The surface of protein NATD1, from Clupeiformes, that this binder covers takes in several beta strands, neighbouring helical segments and the loops around them. The binder is an 84-residue minibinder that lays its second and third helices across this patch.

The target sequence, possibly a single domain of the protein: MAQAAQMIVNEISTPLRVDHDKKRRQFTIRLNGSHDRAVLLYDYVGKKTVDLQHTEVPDAFRGRGIAKHLAKAAMDFVVEEDLKAHLTCWYIQKYVKENPHPQYLEHIIH

The starting binder: ERRFRNKEEFRRVMRERFRYARRRFREMMRNGGHMSRRRREYIERRFDYMRYDFEWFYRESEDPEDWRFMYNMVEEFVRRILRQ

Predicted complex (target, then binder):
Amino acid sequence: MAQAAQMIVNEISTPLRVDHDKKRRQFTIRLNGSHDRAVLLYDYVGKKTVDLQHTEVPDAFRGRGIAKHLAKAAMDFVVEEDLKAHLTCWYIQKYVKENPHPQYLEHIIH
Amino acid sequence: ERRFRNKEEFRRVMRERFRYARRRFREMMRNGGHMSRRRREYIERRFDYMRYDFEWFYRESEDPEDWRFMYNMVEEFVRRILRQ
Repeated sequence: MAQAAQMIVNEISTPLRVDHDKKRRQFTIRLNGSHDRAVLLYDYVGKKTVDLQHTEVPDAFRGRGIAKHLAKAAMDFVVEEDLKAHLTCWYIQKYVKENPHPQYLEHIIH
Repeated sequence: ERRFRNKEEFRRVMRERFRYARRRFREMMRNGGHMSRRRREYIERRFDYMRYDFEWFYRESEDPEDWRFMYNMVEEFVRRILRQ
């Protein structure tokens, strides 16, 4: 019960969930009861190589906090699947610059 | 290394870069460039995405280092697409 009561991220005030749709190659966060969603789009450009292409945050969600959750999920996915990643989205390049974890850096193609 | 005197200069330079690069790409396609329809459509989407990113972040960023970072990213994309 304790494990089931605790989310992956210790969320208190905002129920942020990053959904990963592998078929559509996107990560999304939705507002409760809203059509609005924040999204990060990627595509495969090789067998084990992805291009992290676009991040979009609706005006209602404006703030680096939302985009950071998407970028983190995308980079964690890259690390977990042992992929190589090209970062063409400006925001995710900025995220990695601000969070230069060695695990992320070794998977990035320049 | 590109530096910008102010945000207005950054905006003007970036908008001109997008227009120039997209025009040159389309000229390449008209002048006998060989590229699949899928690849051409991908590149057009990249232009749309980068323009969206720029306009969104232009409103949000007052840090000249962010401007330089975005400028460098756009220039790398343009170099790759037009280097052919």

Every structure and outcome here was predicted by a model, and none was measured in an experiment. Residues belong to the binder unless marked as the target's.

The first mutant combined Trp56Gln in helix 2 with Phe69Ile in helix 3, and predicted affinity rose sharply as a result. Trp56 had only grazed target Val57 and Arg62, and glutamine stayed marginally in touch with the arginine. Ile69 kept the phenylalanine's packing against target Trp90, Gln93 and Lys97, but not Lys94. Nearby, Arg46 gained a salt bridge to target Asp51, and both it and Tyr42 formed hydrogen bonds to target Gln53. Smaller side chains may have let the helices settle better, though neither mutation can be credited alone. Both were carried forward.

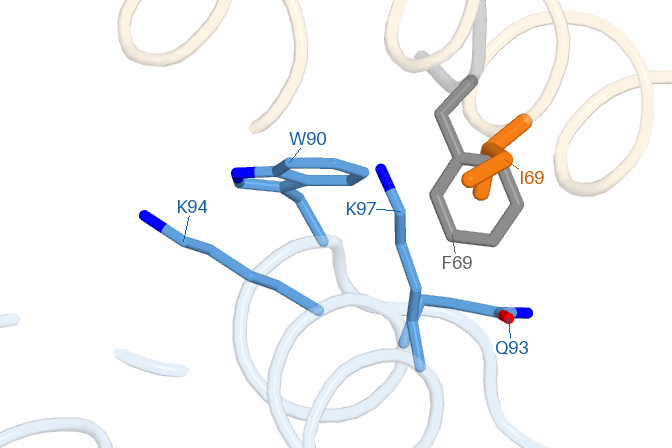
Phe69Ile beside target Trp90, Gln93, Lys94 and Lys97, with the old side chain in gray, the new one in orange and target residues in blue. In every panel, a dashed line is a polar contact in that particular model; the text goes by what most predictions agree on, which may be fewer bonds.

For the mutant with Arg39Glu and Met73Ile, computed affinity declined steeply. Position 39, in helix 2, had no lasting contact with the target in either form. Met73, in helix 3, had stretched along target Leu87, Thr88, Cys89, Trp90 and Gln93, whereas the shorter, branched isoleucine missed Leu87 and Cys89. The pair was dropped.

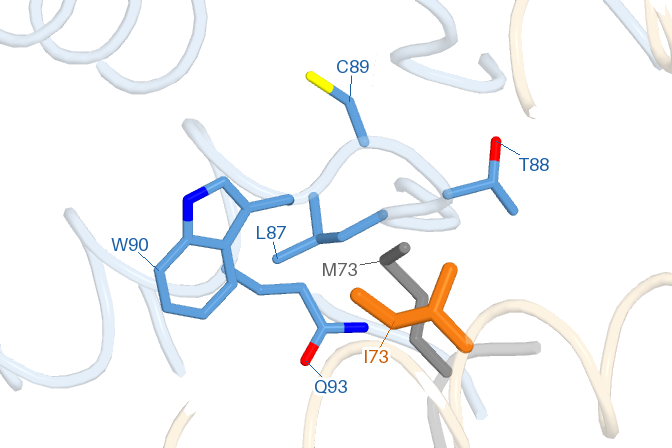
Met73Ile with target Leu87, Thr88, Cys89, Trp90 and Gln93.

Met73Ile alone also gave much lower predicted affinity than the best design so far. The same packing disappeared, as did the hydrogen bonds from Arg46 to target Gln53 and from Glu76 to target His110. Isoleucine was therefore enough to do the damage, perhaps because this arrangement of the interface relied on methionine's reach. Met73 stayed.

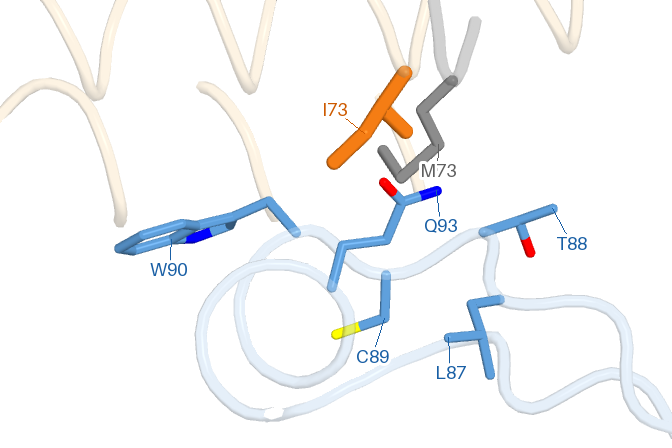
Met73Ile as a single mutation, beside target Leu87 through Trp90 and Gln93.

Met50Leu with Arg80Glu was predicted to be detrimental to binding and was set aside. Leu50, in helix 2, only brushed target Thr88, where methionine had rested. Arg80, in helix 3, had formed a salt bridge with target Asp51 and leaned on target His86, and glutamate did neither. An acid is a poor partner for aspartate, but the looser packing could also account for the decline.

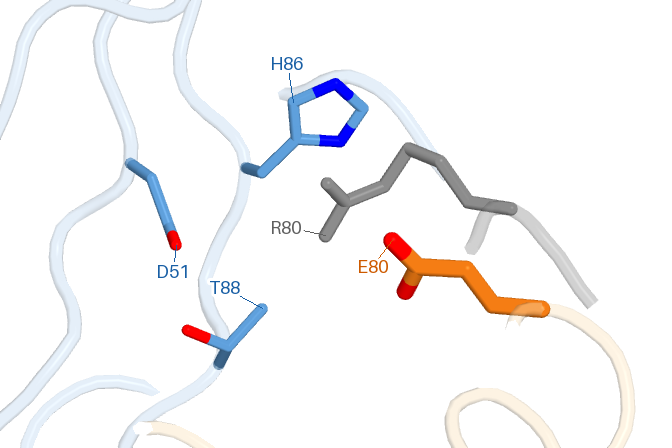
Arg80Glu with target Asp51, His86 and Thr88.

The mutant carrying Arg46Lys and Phe77Tyr was modelled as a much weaker binder. Lys46, in helix 2, preserved the salt bridge to target Asp51 and the hydrogen bond to target Thr88, but lost the one to target Gln53, plausibly because lysine lacks arginine's broad, forked head. Tyr77, in helix 3, still lay against target Thr88, while Met50 lost its packing there and Glu76 let go of target His110. Neither mutation was kept.

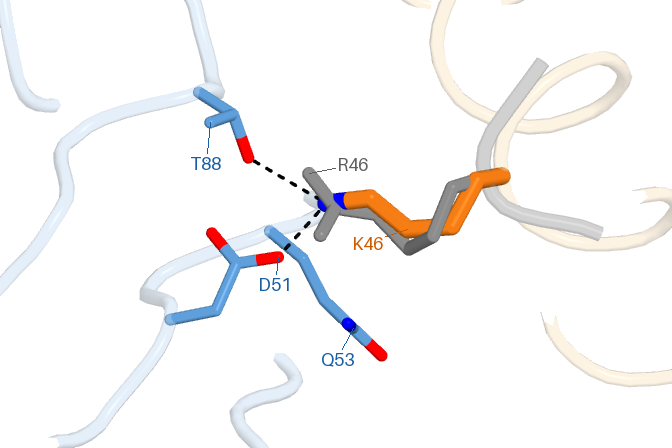
Arg46Lys with target Asp51, Gln53 and Thr88.

When Asp53Phe with Asp66Glu was set against the best design so far, its predicted binding was far inferior. Asp53, in helix 2, had nestled against target Cys89 and Trp90 and hydrogen-bonded to the tryptophan's backbone. Asp66, in helix 3, had touched the same tryptophan and paired with target Lys97. The mutant could not be placed reliably on the target, so its contacts were unknown, and it was discarded.

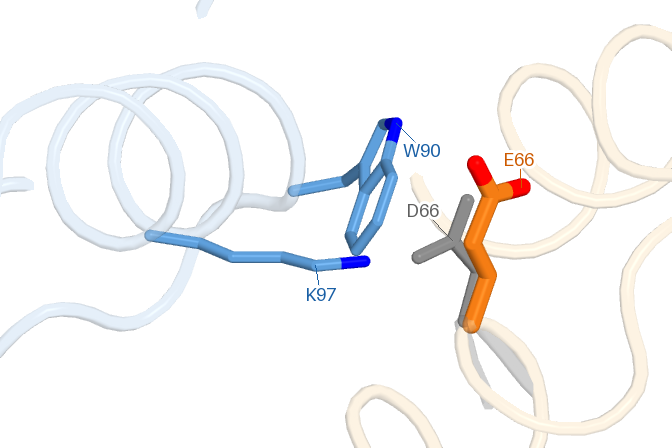
Asp66Glu laid onto the earlier design's pose, with target Trp90 and Lys97.

As a result of Asp66Gly and Phe77His, expected affinity fell heavily, again with no trustworthy binding geometry. Glycine removed the carboxylate that had paired with target Lys97, and it also tends to loosen helices. Histidine put a more polar ring where Phe77 had met target Thr88. Either could have been responsible, and both were dropped.

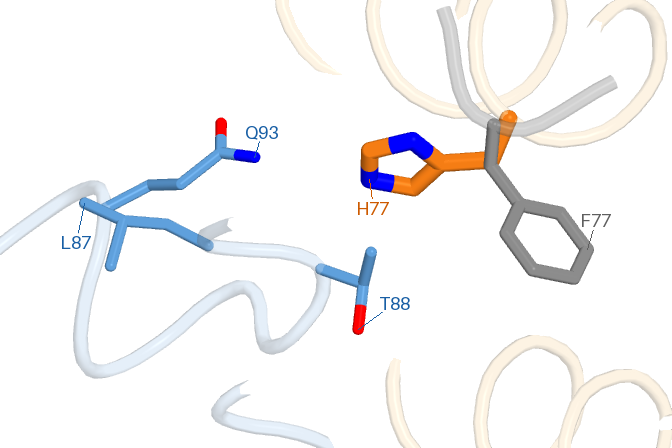
Phe77His with target Leu87, Thr88 and Gln93.

For Asp53Trp alone, predicted affinity declined drastically, and the binder's placement was uncertain. Like phenylalanine, tryptophan is bulky and cannot replace aspartate as a hydrogen-bond acceptor for the backbone of target Trp90. The two results suggested that this spot needed a small, polar side chain. Asp53 remained.

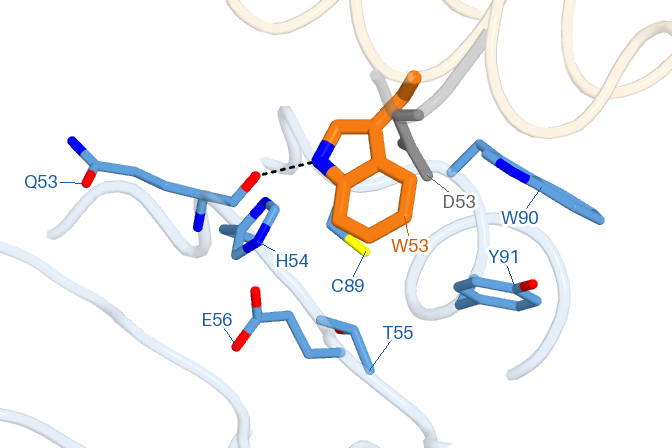
Asp53Trp among target Gln53 through Glu56 and Cys89 through Tyr91.

Phe57Ala, in helix 2, had higher computed affinity than the best design so far and was carried forward. Alanine still touched target Trp90, so the ring was unnecessary for that contact. Tyr52 gained a hydrogen bond to the backbone of target Val57, and Arg59 a salt bridge to target Asp59. Meanwhile Arg46 traded its bonds with target Asp51 and Gln53 for packing against target Thr88. Removing bulk seemingly let the helix reseat itself.

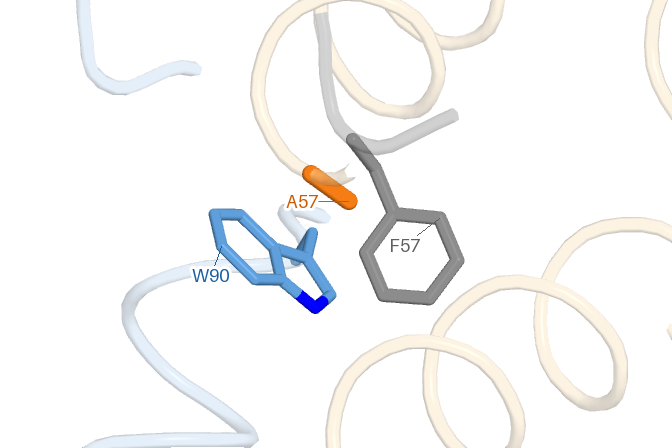
Phe57Ala beside target Trp90.

Arg46Gln with Glu65Ala was predicted to be neutral for binding and was not adopted. Arg46's packing against target Thr88 faded to a light touch, as did that of Glu65, in helix 3, against target Lys97. Gln56 picked up a hydrogen bond to target Tyr91. Either the weakened contacts mattered little at this stage or the new bond offset them.

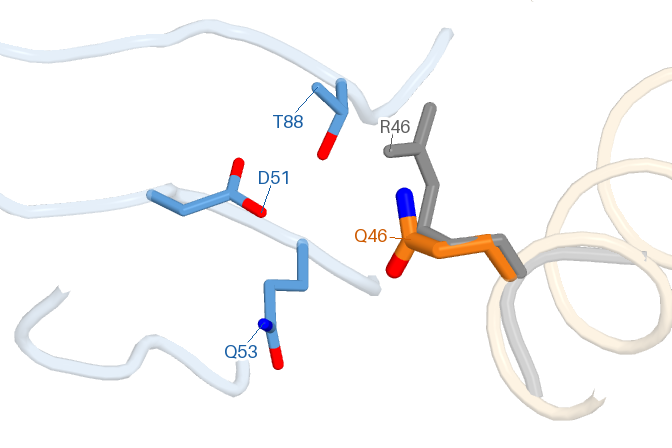
Arg46Gln with target Asp51, Gln53 and Thr88.

The Arg80Lys mutant was modelled as an about equally effective binder. By now Arg80 had no persistent contact with the target, and lysine found none either. A new hydrogen bond from Tyr42 to target Asp51 brought no evident benefit, and arginine stayed.

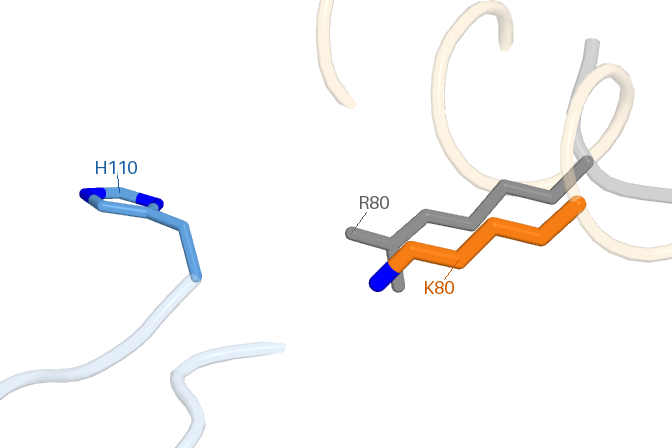
Arg80Lys with target His110.

Set against the best design so far, Met29Lys with Met73Ile showed superior predicted binding, and both were carried forward. Position 29, in helix 1, stayed out of the interface. Ile73 held on to target Trp90 and Gln93 but gave up target Thr88 and Cys89. Elsewhere, Asp63 formed a salt bridge with target Lys97, Ile69 reached target Lys94, and Arg80 hydrogen-bonded to the backbone of target His110. The local contacts did not explain why a previously harmful mutation was now acceptable. The shift after Phe57Ala may have made methionine's reach dispensable, or Lys29 may have helped indirectly.

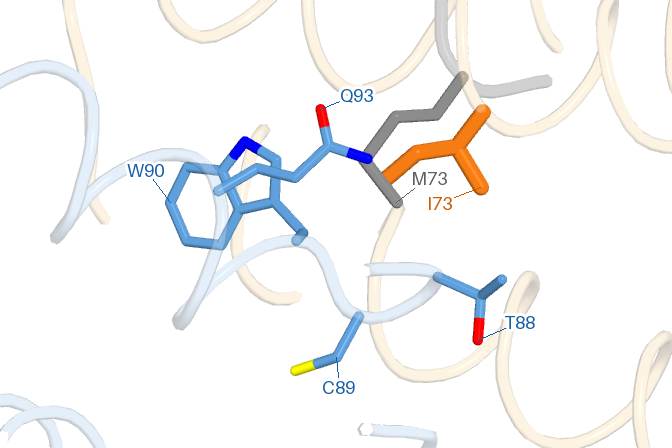
Met73Ile with target Thr88, Cys89, Trp90 and Gln93.

Tyr42Arg and Tyr49Val, both in helix 2, caused a large drop in predicted affinity and were discarded. Tyr42 had only skimmed target Asp51 and Gln53, and arginine made no stable contact. Tyr49 had covered target Gln53 and His54, while valine reached only the histidine. Arg46, Tyr52 and Gln56 also lost contacts, suggesting a disturbance along the helix that could have begun at either position.

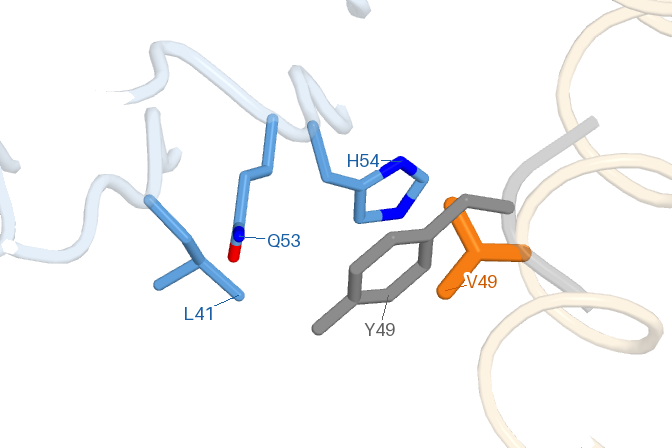
Tyr49Val with target Leu41, Gln53 and His54.

For Arg80Leu, computed affinity held steady. Leucine gave up the hydrogen bond to the backbone of target His110 and put nothing in its place, so that bond probably contributed little. The mutation was not kept.

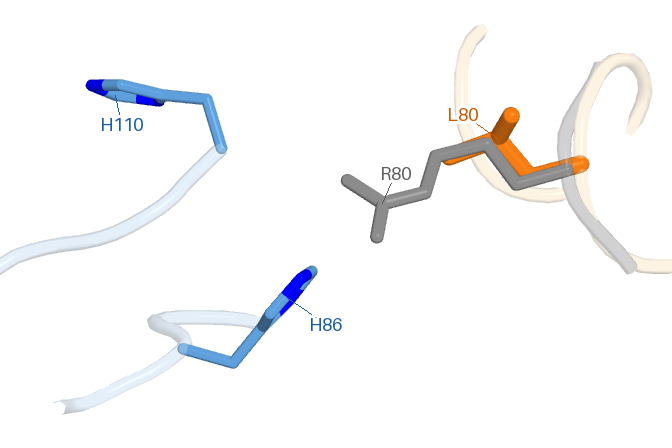
Arg80Leu with target His86 and His110.

Arg3Glu with Gln56Glu had a predicted affinity similar to that of the best design so far, which stayed unchanged. Position 3, in a loop, did not engage the target. Glu56 retained the packing against target Trp90 and Tyr91, adding a salt bridge to target Arg62 and a hydrogen bond to the tyrosine. The cost of stripping water from a charged group may have cancelled those gains.

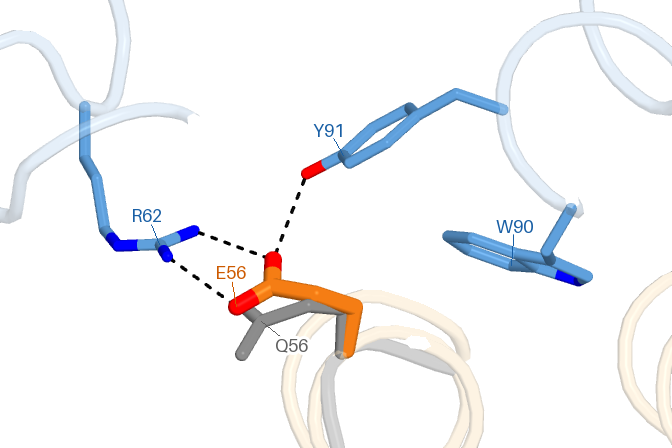
Gln56Glu with target Arg62, Trp90 and Tyr91.

Glu60Asp with Asp66Gln was expected to be neutral for binding and was left out. Asp60, in helix 2, kept the salt bridge to target Arg62 but no longer reached target Tyr91. Gln66 preserved a backbone hydrogen bond to target Trp90 and lost the salt bridges to target Lys94 and Lys97, and Asp63 lost its bridge too. However, a like-charge encounter with target Glu98 became a hydrogen bond, which may have compensated.

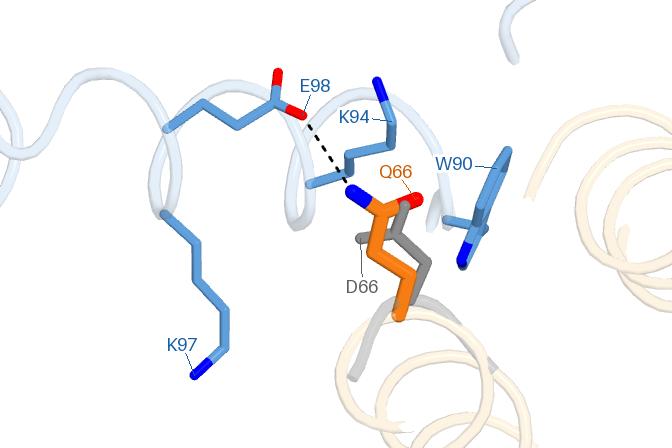
Asp66Gln with target Trp90, Lys94, Lys97 and Glu98.

The best design overall carried Met29Lys, Trp56Gln, Phe57Ala, Phe69Ile and Met73Ile. It was predicted to bind far better than the starting binder, with a confidently modelled interface.

Its sequence: ERRFRNKEEFRRVMRERFRYARRRFREMKRNGGHMSRRRREYIERRFDYMRYDFEQAYRESEDPEDWRIMYNIVEEFVRRILRQ

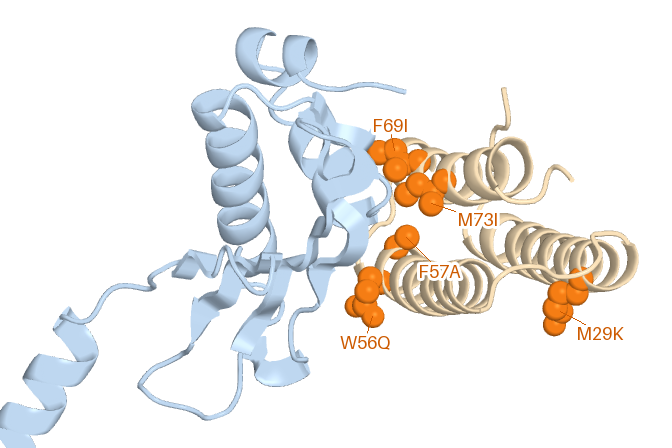
The whole final complex, with the target in pale blue, the binder in pale orange and side chains that differ from the start as orange spheres.

For this target, the predictions favored surrounding its Trp90 with modestly sized side chains: Gln56, Ala57, Ile69, Met70 and Ile73, with Asp53 bonding to its backbone. Whether isoleucine suited position 73 depended on the rest of the design. Along the target's strand, the favored design laid the aromatic Tyr49 and Tyr52 over target Gln53, His54 and Glu56. Acids at positions 60, 63 and 66 faced target Arg62, Lys94 and Lys97, although some of these salt bridges could be traded for other polar contacts.

The predictions argued against large aromatics at position 53. They also disfavored mutants that replaced Tyr42 and Tyr49, put a more polar ring at 77, or placed glycine or glutamate at 66, though those changes were only seen in pairs of mutations. Throughout, a good fit around target Trp90 appeared to count for more than an extra salt bridge.